A nanobody against a protein of the PVC group

The starting design was a 121-residue nanobody, modelled across helices and loops of its target, a protein restricted to the Verrucomicrobia-Planctomycetes group of PVC bacteria. All structures and binding effects here were computed, and only experiments could confirm them.

Target sequence: MKPTNPEEALRQMLLDDPRYSEEAYRFVQEGLSFTARKLERPAEGPGRHISGAELLDGLREYALQEYGPMAKRVLNHWGVHSCIDFGHIVFNMVEAGMLGKTEEDSLRDFEGGYDFDEAFRRPYAPDSRSTTRYP

Starting nanobody: QVQLVESGGGLVQPGGSLRLSCAASGRFPSFLSDNWVRQPPGKGLEWVSGIDGIGGSTTYADSVEGRFTIIRDNDKKMVYLQMTSLKTEDTAVYYCAKGLWGLRGLQLFYEGQGTQVTVSS

Co-folded model of the target and the binder:
């Protein structure tokens, strides 16, 4: 159900679930747009369906593009500590009527995502995979 | 009370140019993207171009990329669509709209009444 007033819907959503800041919702919205552009060729309508897995990969790439080595710290500041938090944000927006989903979309799609340290810190860490790391 | 009003449509020859304007009044959530969509004669609604809320990234349908430019002026609360190299296939009613990208594509929350663009020789 599409809300009559999206601003009020967002305000109520933030009150109902205090885990995530408004910035987290904006980031996910920007990530959805980024992912849609990355995946979409010419659209006959508003765009094509994006799966939870496609969104998670797009969000990873977008966070690195926008925040580089600070990506994990920024996300953590907004209340996002793992991929399931992205799922909660998406489904909070769906529940508020701000986003649509298909019957195939479920919060479970976000349970098997990437590890944040591997995704956001490892690319900037000194390489320590040399043979010297084994005794 | 919130409102979007399009203007700048008209009759133009193929190869010509036109700039559409969209004036916003009232308050809109800053996270909504700005979009142009169009309805060609006898056809459904077709997304043309968008610009994200805060970040300002622009996107275009393949059929208009390289010919159309979306421009947003936040101070004036205006969104423009600069159209060049117009083709007869661009004939449509053009709407500005605000919405959100979701798992099923773009969901529009606000739209104007539209402005007619006719491209004919």
């Amino acid at each position: 159900m599409k809300p009559t007033n999206p601003e009020e819907a967002l305000r109520q959503m933030l009150l109902d679930d205090p885990r995530y800041s408004e910035e987290a919702y904006r980031f996910v919205q920007e990530g959805l747009s980024f992912t849609a552009r990355k995946l979409e060729r010419p659209a006959e309508g508003p765009g094509r369906h994006i799966s939870g897995a496609e969104l998670l990969d797009g969000l990873r790439e977008y966070a690195l593009q926008e925040y580089g080595p600070m990506a994990k710290r920024v996300l953590n500041h907004w209340g996002v500590h793992s991929c399931i938090d992205f799922g909660h944000i998406v489904f909070n927006m769906v529940e508020a009527g701000m986003l649509g989903k298909t019957e195939e979309d479920s919060l479970r799609d976000f349970e098997g995502g990437y590890d944040f340290d591997e995704a956001f810190r490892r690319p900037y860490a000194p390489d320590s995979r040399s043979t010297t790391r084994y005794p | 009370q919130v409102q979007l009003v399009e203007s700048g449509g008209g009759l133009v020859q193929p190869g010509g140019s036109l700039r559409l304007s969209c004036a916003a009044s009232g308050r809109f959530p800053s996270f909504l993207s700005d979009n142009w969509v169009r309805q060609p004669p006898g056809k459904g609604l077709e997304w043309v171009s968008g610009i994200d809320g805060i970040g300002g990234s622009t996107t275009y349908a393949d059929s208009v990329e390289g010919r159309f430019t979306i421009i947003r002026d936040n101070d004036k609360k205006m969104v423009y669509l600069q159209m060049t190299s117009l083709k007869t296939e661009d004939t449509a009613v053009y709407y500005c709209a605000k919405g959100l990208w979701g798992l099923r594509g773009l969901q529009l929350f606000y739209e104007g009444q539209g402005t007619q663009v006719t491209v004919s020789s």

With each chain numbered sequentially, the nanobody's Arg27 formed a salt bridge with target Glu7, and its Phe31 rested against target Leu10, Arg26 and Met98. Its long third binding loop supplied Leu100, Trp101, Leu103 and Arg104 to the interface, while its Phe109 lay against the target's N-terminal segment. Each variant was compared with the parent sequence, the best design up to that point. Mutations were always in the nanobody.

1. The predicted effect of mutating phenylalanine 31 to isoleucine, leucine 100 to threonine and leucine 103 to tyrosine was weaker binding. The original residues had covered nonpolar target side chains, including Leu10, Met98 and Ile50. The variant could not be placed reliably, and no single mutation could be blamed.

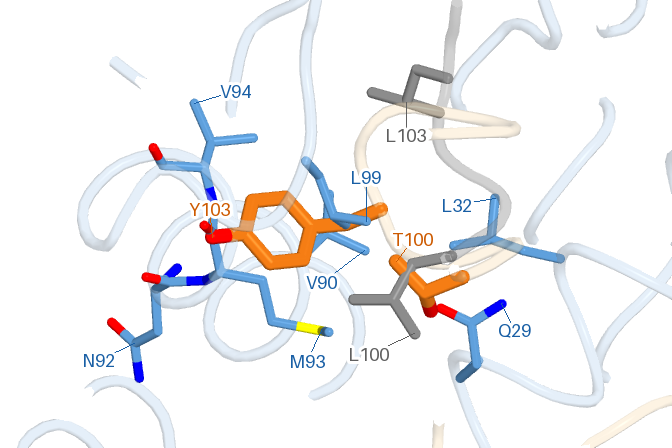
Leucine 103 to tyrosine and leucine 100 to threonine, overlaid on the parent pose near target Gln29, Val90 and Leu99, with old side chains gray, new ones orange and target residues blue. Here and below, any dashes link polar atoms that lie close in one sampled model; the text counts only contacts that most of the models share.

2. For phenylalanine 31 to lysine, the model indicated impaired binding. The ring had touched target Leu10, Arg26 and Met98, whereas lysine gave no dependable pose. A positive charge probably suited neither the nonpolar neighbors nor the arginine.

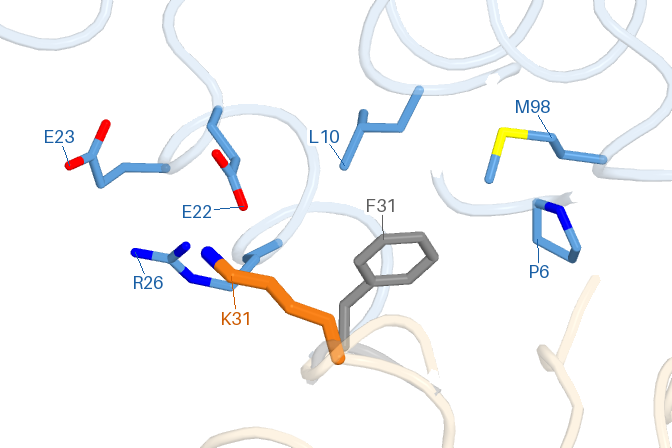
Phenylalanine 31 to lysine, overlaid on the parent pose near target Leu10, Arg26 and Met98.

3. With leucine 100 to asparagine set against the parent sequence, the predicted advantage went to the parent. Leucine had nestled against target Gln29, Met98 and Leu99. The variant's placement was uncertain, but the amide may have surrendered that packing without finding a compensating hydrogen bond.

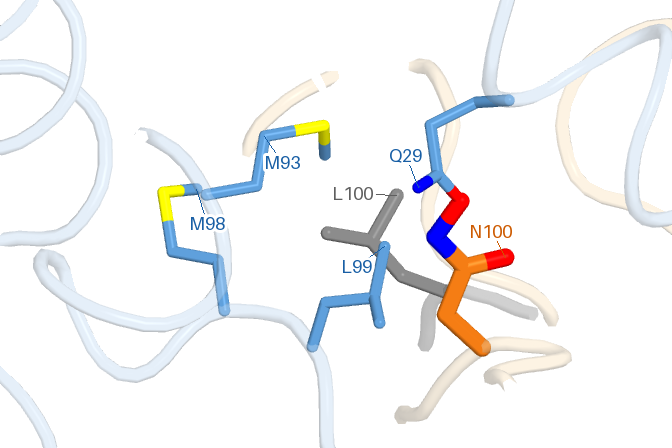
Leucine 100 to asparagine, beside target Gln29, Met98 and Leu99.

4. Incorporating leucine 100 to phenylalanine was predicted to reduce affinity. No trustworthy pose emerged, although the side chain remained hydrophobic. The space beside target Gln29, Met98 and Leu99 was perhaps too tight for a rigid ring.

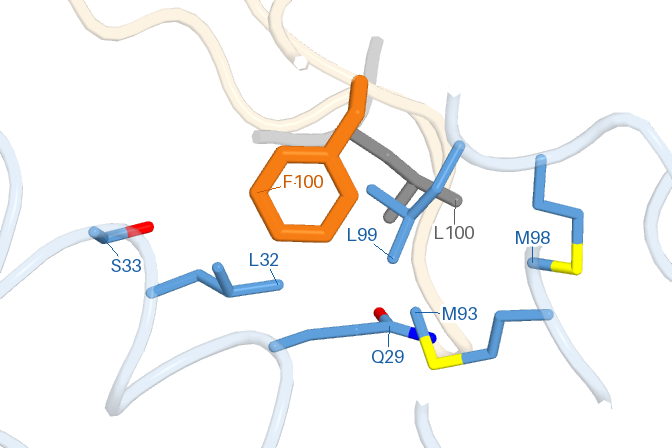
Leucine 100 to phenylalanine, among target Gln29, Leu32, Met98 and Leu99.

5. Arginine 27 to phenylalanine was predicted to be detrimental to binding, relative to the parent sequence. An uncharged ring could not preserve the salt bridge to target Glu7, which may explain why the variant found no clear position.

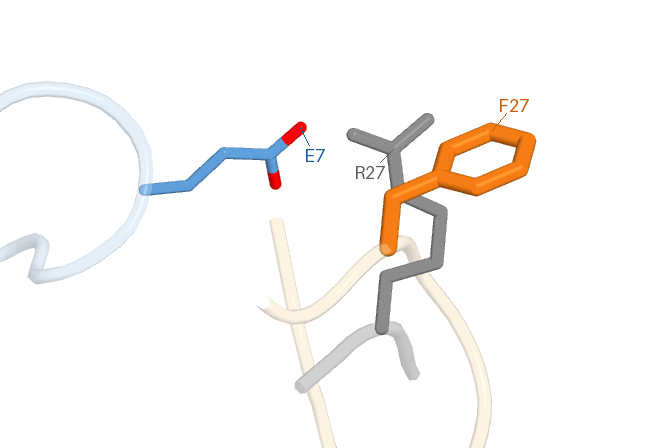
Arginine 27 to phenylalanine, near target Glu7.

6. The thing to know about arginine 27 to aspartate, leucine 100 to isoleucine and leucine 103 to valine was that together they weakened the predicted interaction. No reliable complex formed in the model. Aspartate might have repelled target Glu7, and the shorter valine might have fallen short of target Ile50 and Val90, but the effects were not separable.

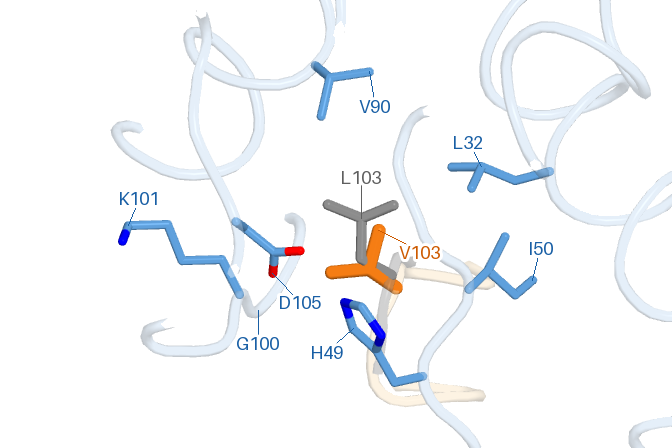
Leucine 103 to valine, near target Ile50, Val90 and Asp105.

7. The effect of isoleucine 54 to arginine, leucine 100 to tyrosine and phenylalanine 109 to leucine was predicted to be weaker binding. The pose was unresolved. Isoleucine had leaned on target Arg26, so arginine could have brought like charges together, and tyrosine could have crowded position 100. The starting design remained the parent sequence.

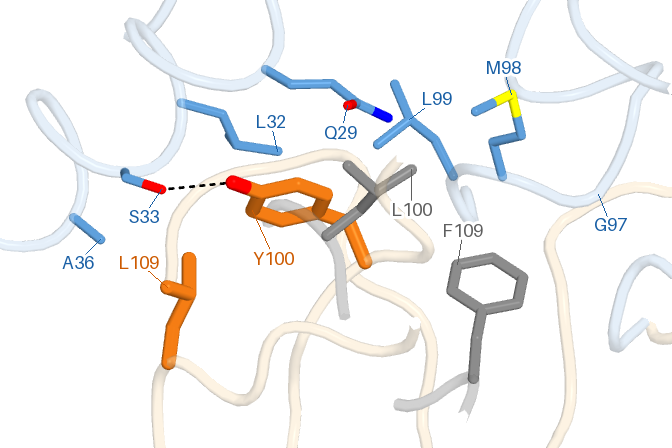
Leucine 100 to tyrosine and phenylalanine 109 to leucine, with target Gln29, Met98 and Leu99.

8. For phenylalanine 109 to leucine alone, the model indicated greatly improved binding. The ring had touched target Lys2, Pro3, Pro6 and Met98. Leucine kept the Met98 contact and hydrogen-bonded to Lys2 through its backbone. Nanobody Val2 and Pro29 gained contacts with target Pro6 and Leu10, respectively, although nanobody Gln107 and Leu108 lost hydrogen bonds. The smaller side chain apparently let the nanobody settle differently against the target's N-terminal segment. This variant became the parent sequence.

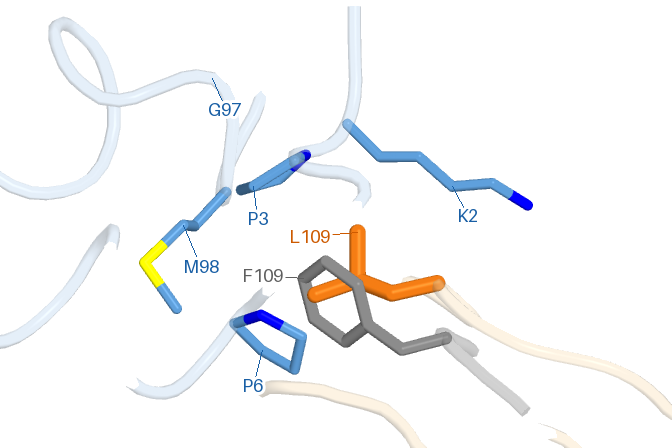
Phenylalanine 109 to leucine, beside target Lys2, Pro3, Pro6 and Met98.

9. Comparing phenylalanine 31 to tyrosine with the new parent sequence gave the parent a large predicted advantage. Both rings touched target Leu10, Tyr25 and Arg26, but tyrosine lost target Glu22 and Gln29 while reaching Met93. The added hydroxyl probably fitted poorly in this partly nonpolar pocket, where burying it would carry a cost.

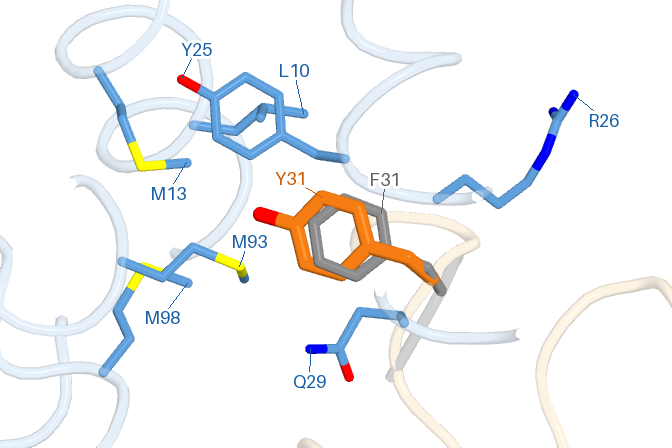
Phenylalanine 31 to tyrosine, among target Leu10, Tyr25, Arg26 and Met93.

10. Incorporating serine 30 to glycine, phenylalanine 31 to tryptophan and leucine 100 to tyrosine was predicted to reduce affinity sharply. The variant had no convincing placement. Glycine lacked the hydroxyl of the serine that had bonded to target Arg26, and both enlarged side chains may have crowded the surface around target Gln29.

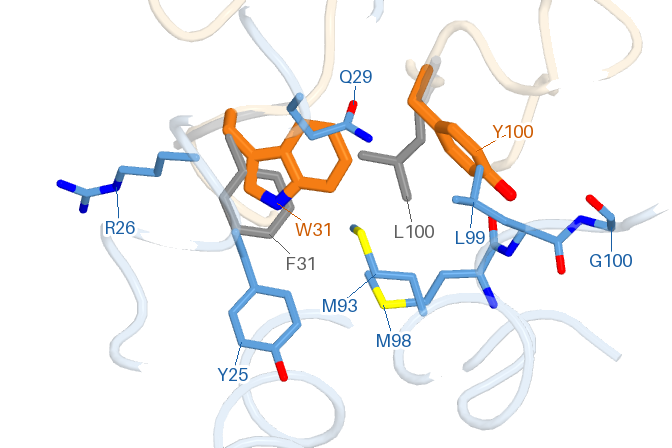
Phenylalanine 31 to tryptophan and leucine 100 to tyrosine, overlaid on the parent pose near target Arg26, Gln29 and Met98.

11. Arginine 27 to lysine, leucine 103 to tyrosine and tyrosine 110 to threonine were together expected to be very detrimental to binding. Lysine still touched target Glu7, and the new tyrosine kept the backbone bond to target Ile50 while spreading onto Gly52 and Val90. Threonine, however, only grazed target Pro6, where the old ring had packed against Lys2 and Pro6 and bonded to the Pro3 backbone. That loss was a plausible cause, though it was not isolated.

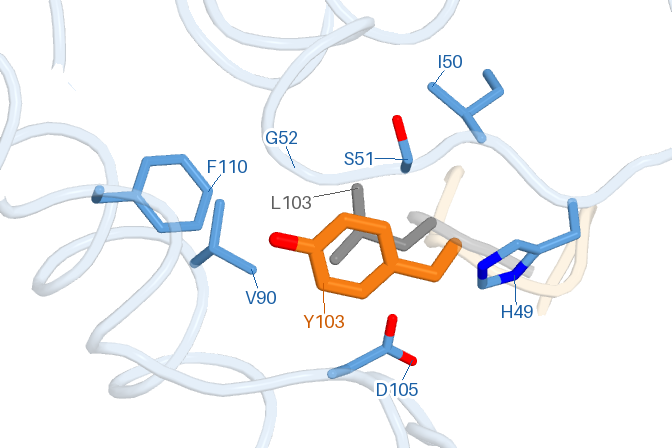
Leucine 103 to tyrosine, near target Ile50, Gly52, Val90 and Phe110.

12. The main point about leucine 103 to histidine was that it greatly weakened the modelled interaction. Leucine had paired backbone to backbone with target Ile50 and touched Leu55 and Asp105, whereas histidine held no lasting contact. The pose shifted, and nanobody Leu106 lost its backbone bond to target Ala43. The more polar ring seemed unable to anchor the loop.

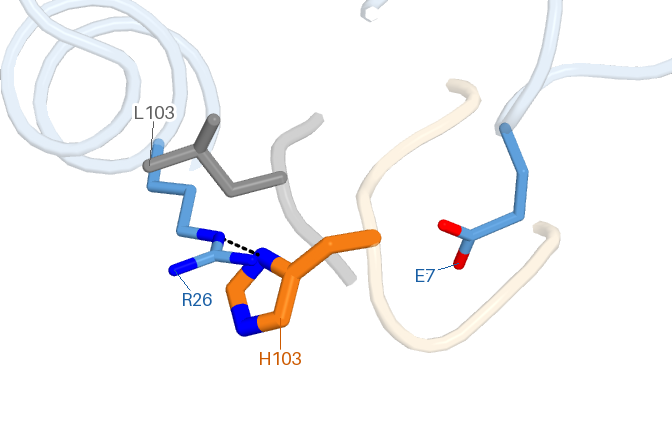
Leucine 103 to histidine, with the parent overlaid on the new pose and target Glu7 and Arg26 drawn.

13. The effect of phenylalanine 28 to threonine, aspartate 52 to isoleucine and leucine 100 to serine was predicted to be stronger binding. Threonine retained the contact with target Pro6. Isoleucine exchanged a hydrogen bond to target Ser33 and a salt bridge to Arg37 for packing along Gln29, Glu30 and Ser33. Serine gave up some of leucine's packing but stayed against target Leu99 and bonded to the Met98 backbone, suggesting that a small polar group could fit there if it found a partner. Nanobody Arg104 also gained a salt bridge to target Asp105. The credit could not be divided, and all three mutations passed into the parent sequence.

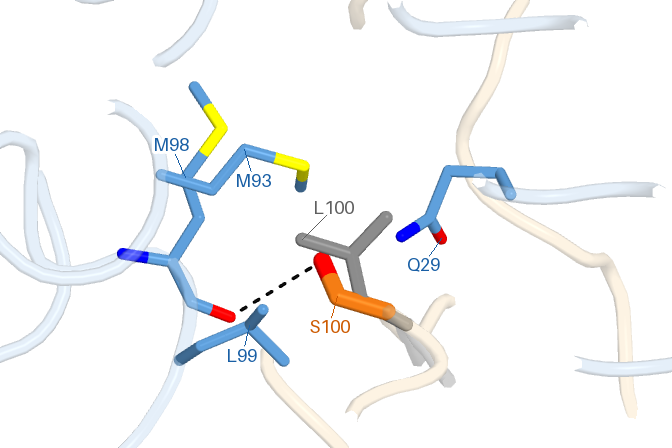
Leucine 100 to serine, beside target Gln29, Met93, Met98 and Leu99.

14. For leucine 109 to phenylalanine, the model indicated severely impaired binding. The restored ring again covered target Lys2, Pro3 and Pro6, but the backbone bond to Lys2 disappeared. Nanobody Val2 and Thr28 lost target Pro6, and nanobody Arg27 lost its packing against target Glu7. The ring apparently won its own contacts at its neighbors' expense.

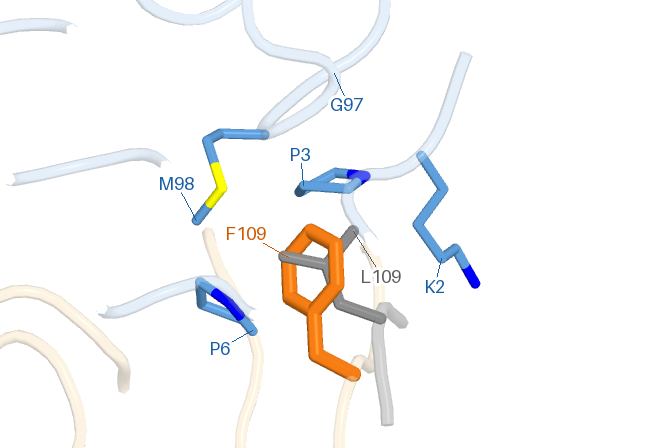
Leucine 109 to phenylalanine, beside target Lys2, Pro3, Pro6 and Met98.

15. With serine 30 to arginine, arginine 104 to lysine and leucine 109 to phenylalanine, the predicted advantage lay heavily with the parent sequence. The new arginine formed salt bridges with target Glu22 and Glu23, where serine had hydrogen-bonded to Glu22. Lysine, however, lost the salt bridges to target Glu104 and Asp105 and the hydrogen bond to Thr102. Because phenylalanine 109 was already damaging alone, the cost of lysine remained uncertain.

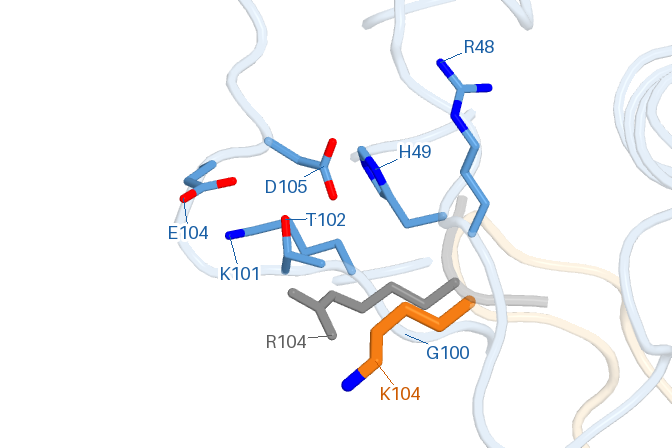
Arginine 104 to lysine, among target His49, Thr102, Glu104 and Asp105.

16. Incorporating glutamine 107 to glutamate was expected to reduce affinity substantially. Glutamine had rested on target Leu99 and hydrogen-bonded to the Gly100 backbone, while the variant had no reliable pose. Glutamate has a similar shape but is charged and lacks the amide's hydrogen-bond donor, so it probably could not serve the same role.

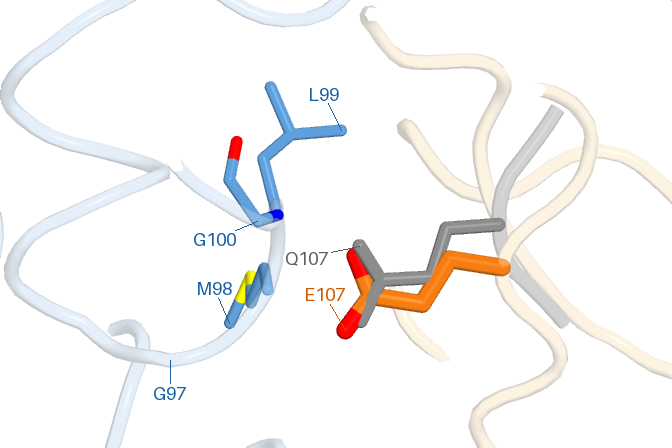
Glutamine 107 to glutamate, overlaid on the parent pose near target Leu99 and Gly100.

17. Isoleucine 52 to methionine, serine 100 to leucine and leucine 109 to phenylalanine were predicted, as a set, to be highly detrimental to binding. Methionine kept isoleucine's partners, but leucine at position 100 forfeited the bond to the target's Met98 backbone. Nanobody Val2, Arg27 and Thr28 again lost their packing, so phenylalanine 109 may have accounted for much of the decline.

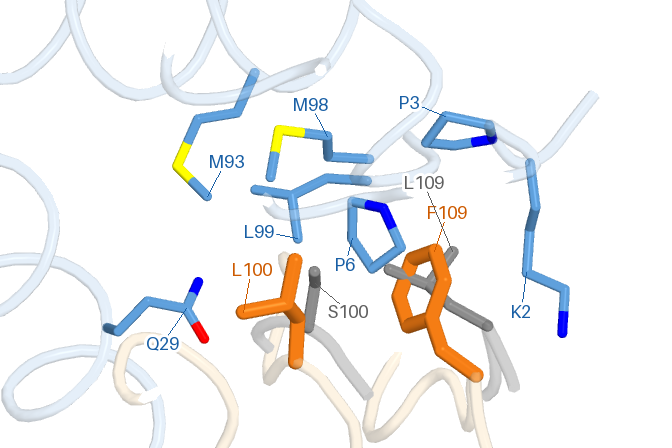
Leucine 109 to phenylalanine and serine 100 to leucine, with target Lys2, Pro6, Gln29 and Met98.

18. The thing to know about threonine 28 to phenylalanine was that it greatly weakened the predicted interaction. Threonine had touched target Pro6, and the variant could not be positioned with confidence. Phenylalanine had made that same contact in an earlier parent, so the contacts did not explain the result. The preference may have depended on the accompanying mutations.

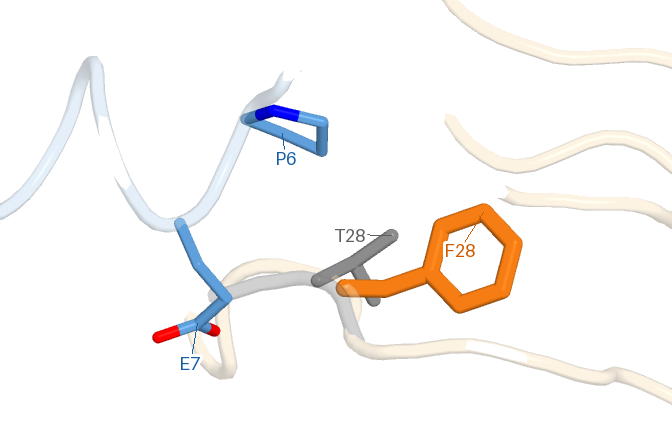
Threonine 28 to phenylalanine, overlaid on the parent pose near target Pro6 and Glu7.

The best design overall was variant 13, which differed from the start by carrying Thr28, Ile52, Ser100 and Leu109. Its interface was confidently modelled, and its predicted binding was far better than that of the starting design.

Final nanobody: QVQLVESGGGLVQPGGSLRLSCAASGRTPSFLSDNWVRQPPGKGLEWVSGIIGIGGSTTYADSVEGRFTIIRDNDKKMVYLQMTSLKTEDTAVYYCAKGSWGLRGLQLLYEGQGTQVTVSS

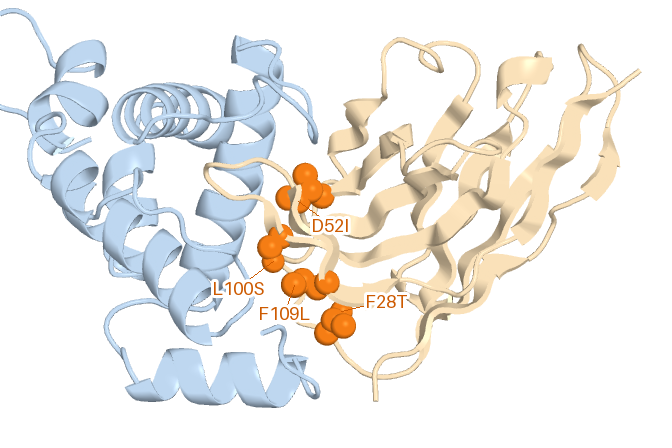
The final complex, with the target pale blue, the nanobody pale orange and side chains that differ from the start as orange spheres.

Against this target, the predictions favored closely fitted hydrophobic side chains: nanobody Phe31 among target Leu10, Tyr25 and Met98, and nanobody Leu103 beside target Ile50 and Leu55. Nanobody Ile52 and Trp101 covered the helix around target Ser33, although the former was never varied alone and the latter never varied at all. Near the target's N-terminus, leucine at nanobody position 109 and, in the final setting, threonine at 28 were strongly preferred to phenylalanine.

The favored polar residues each had a partner: nanobody Arg27 at target Glu7, Ser100 and Gln107 at the backbone of target Met98 and Gly100, and Arg104 at target Glu104 and Asp105. The predictions argued against lysine or tyrosine at nanobody position 31, phenylalanine at 27, asparagine or an aromatic ring at 100, histidine at 103 and glutamate at 107. Above all, they favored side chains that left room for the rest of the interface over larger ones that simply touched more of the target.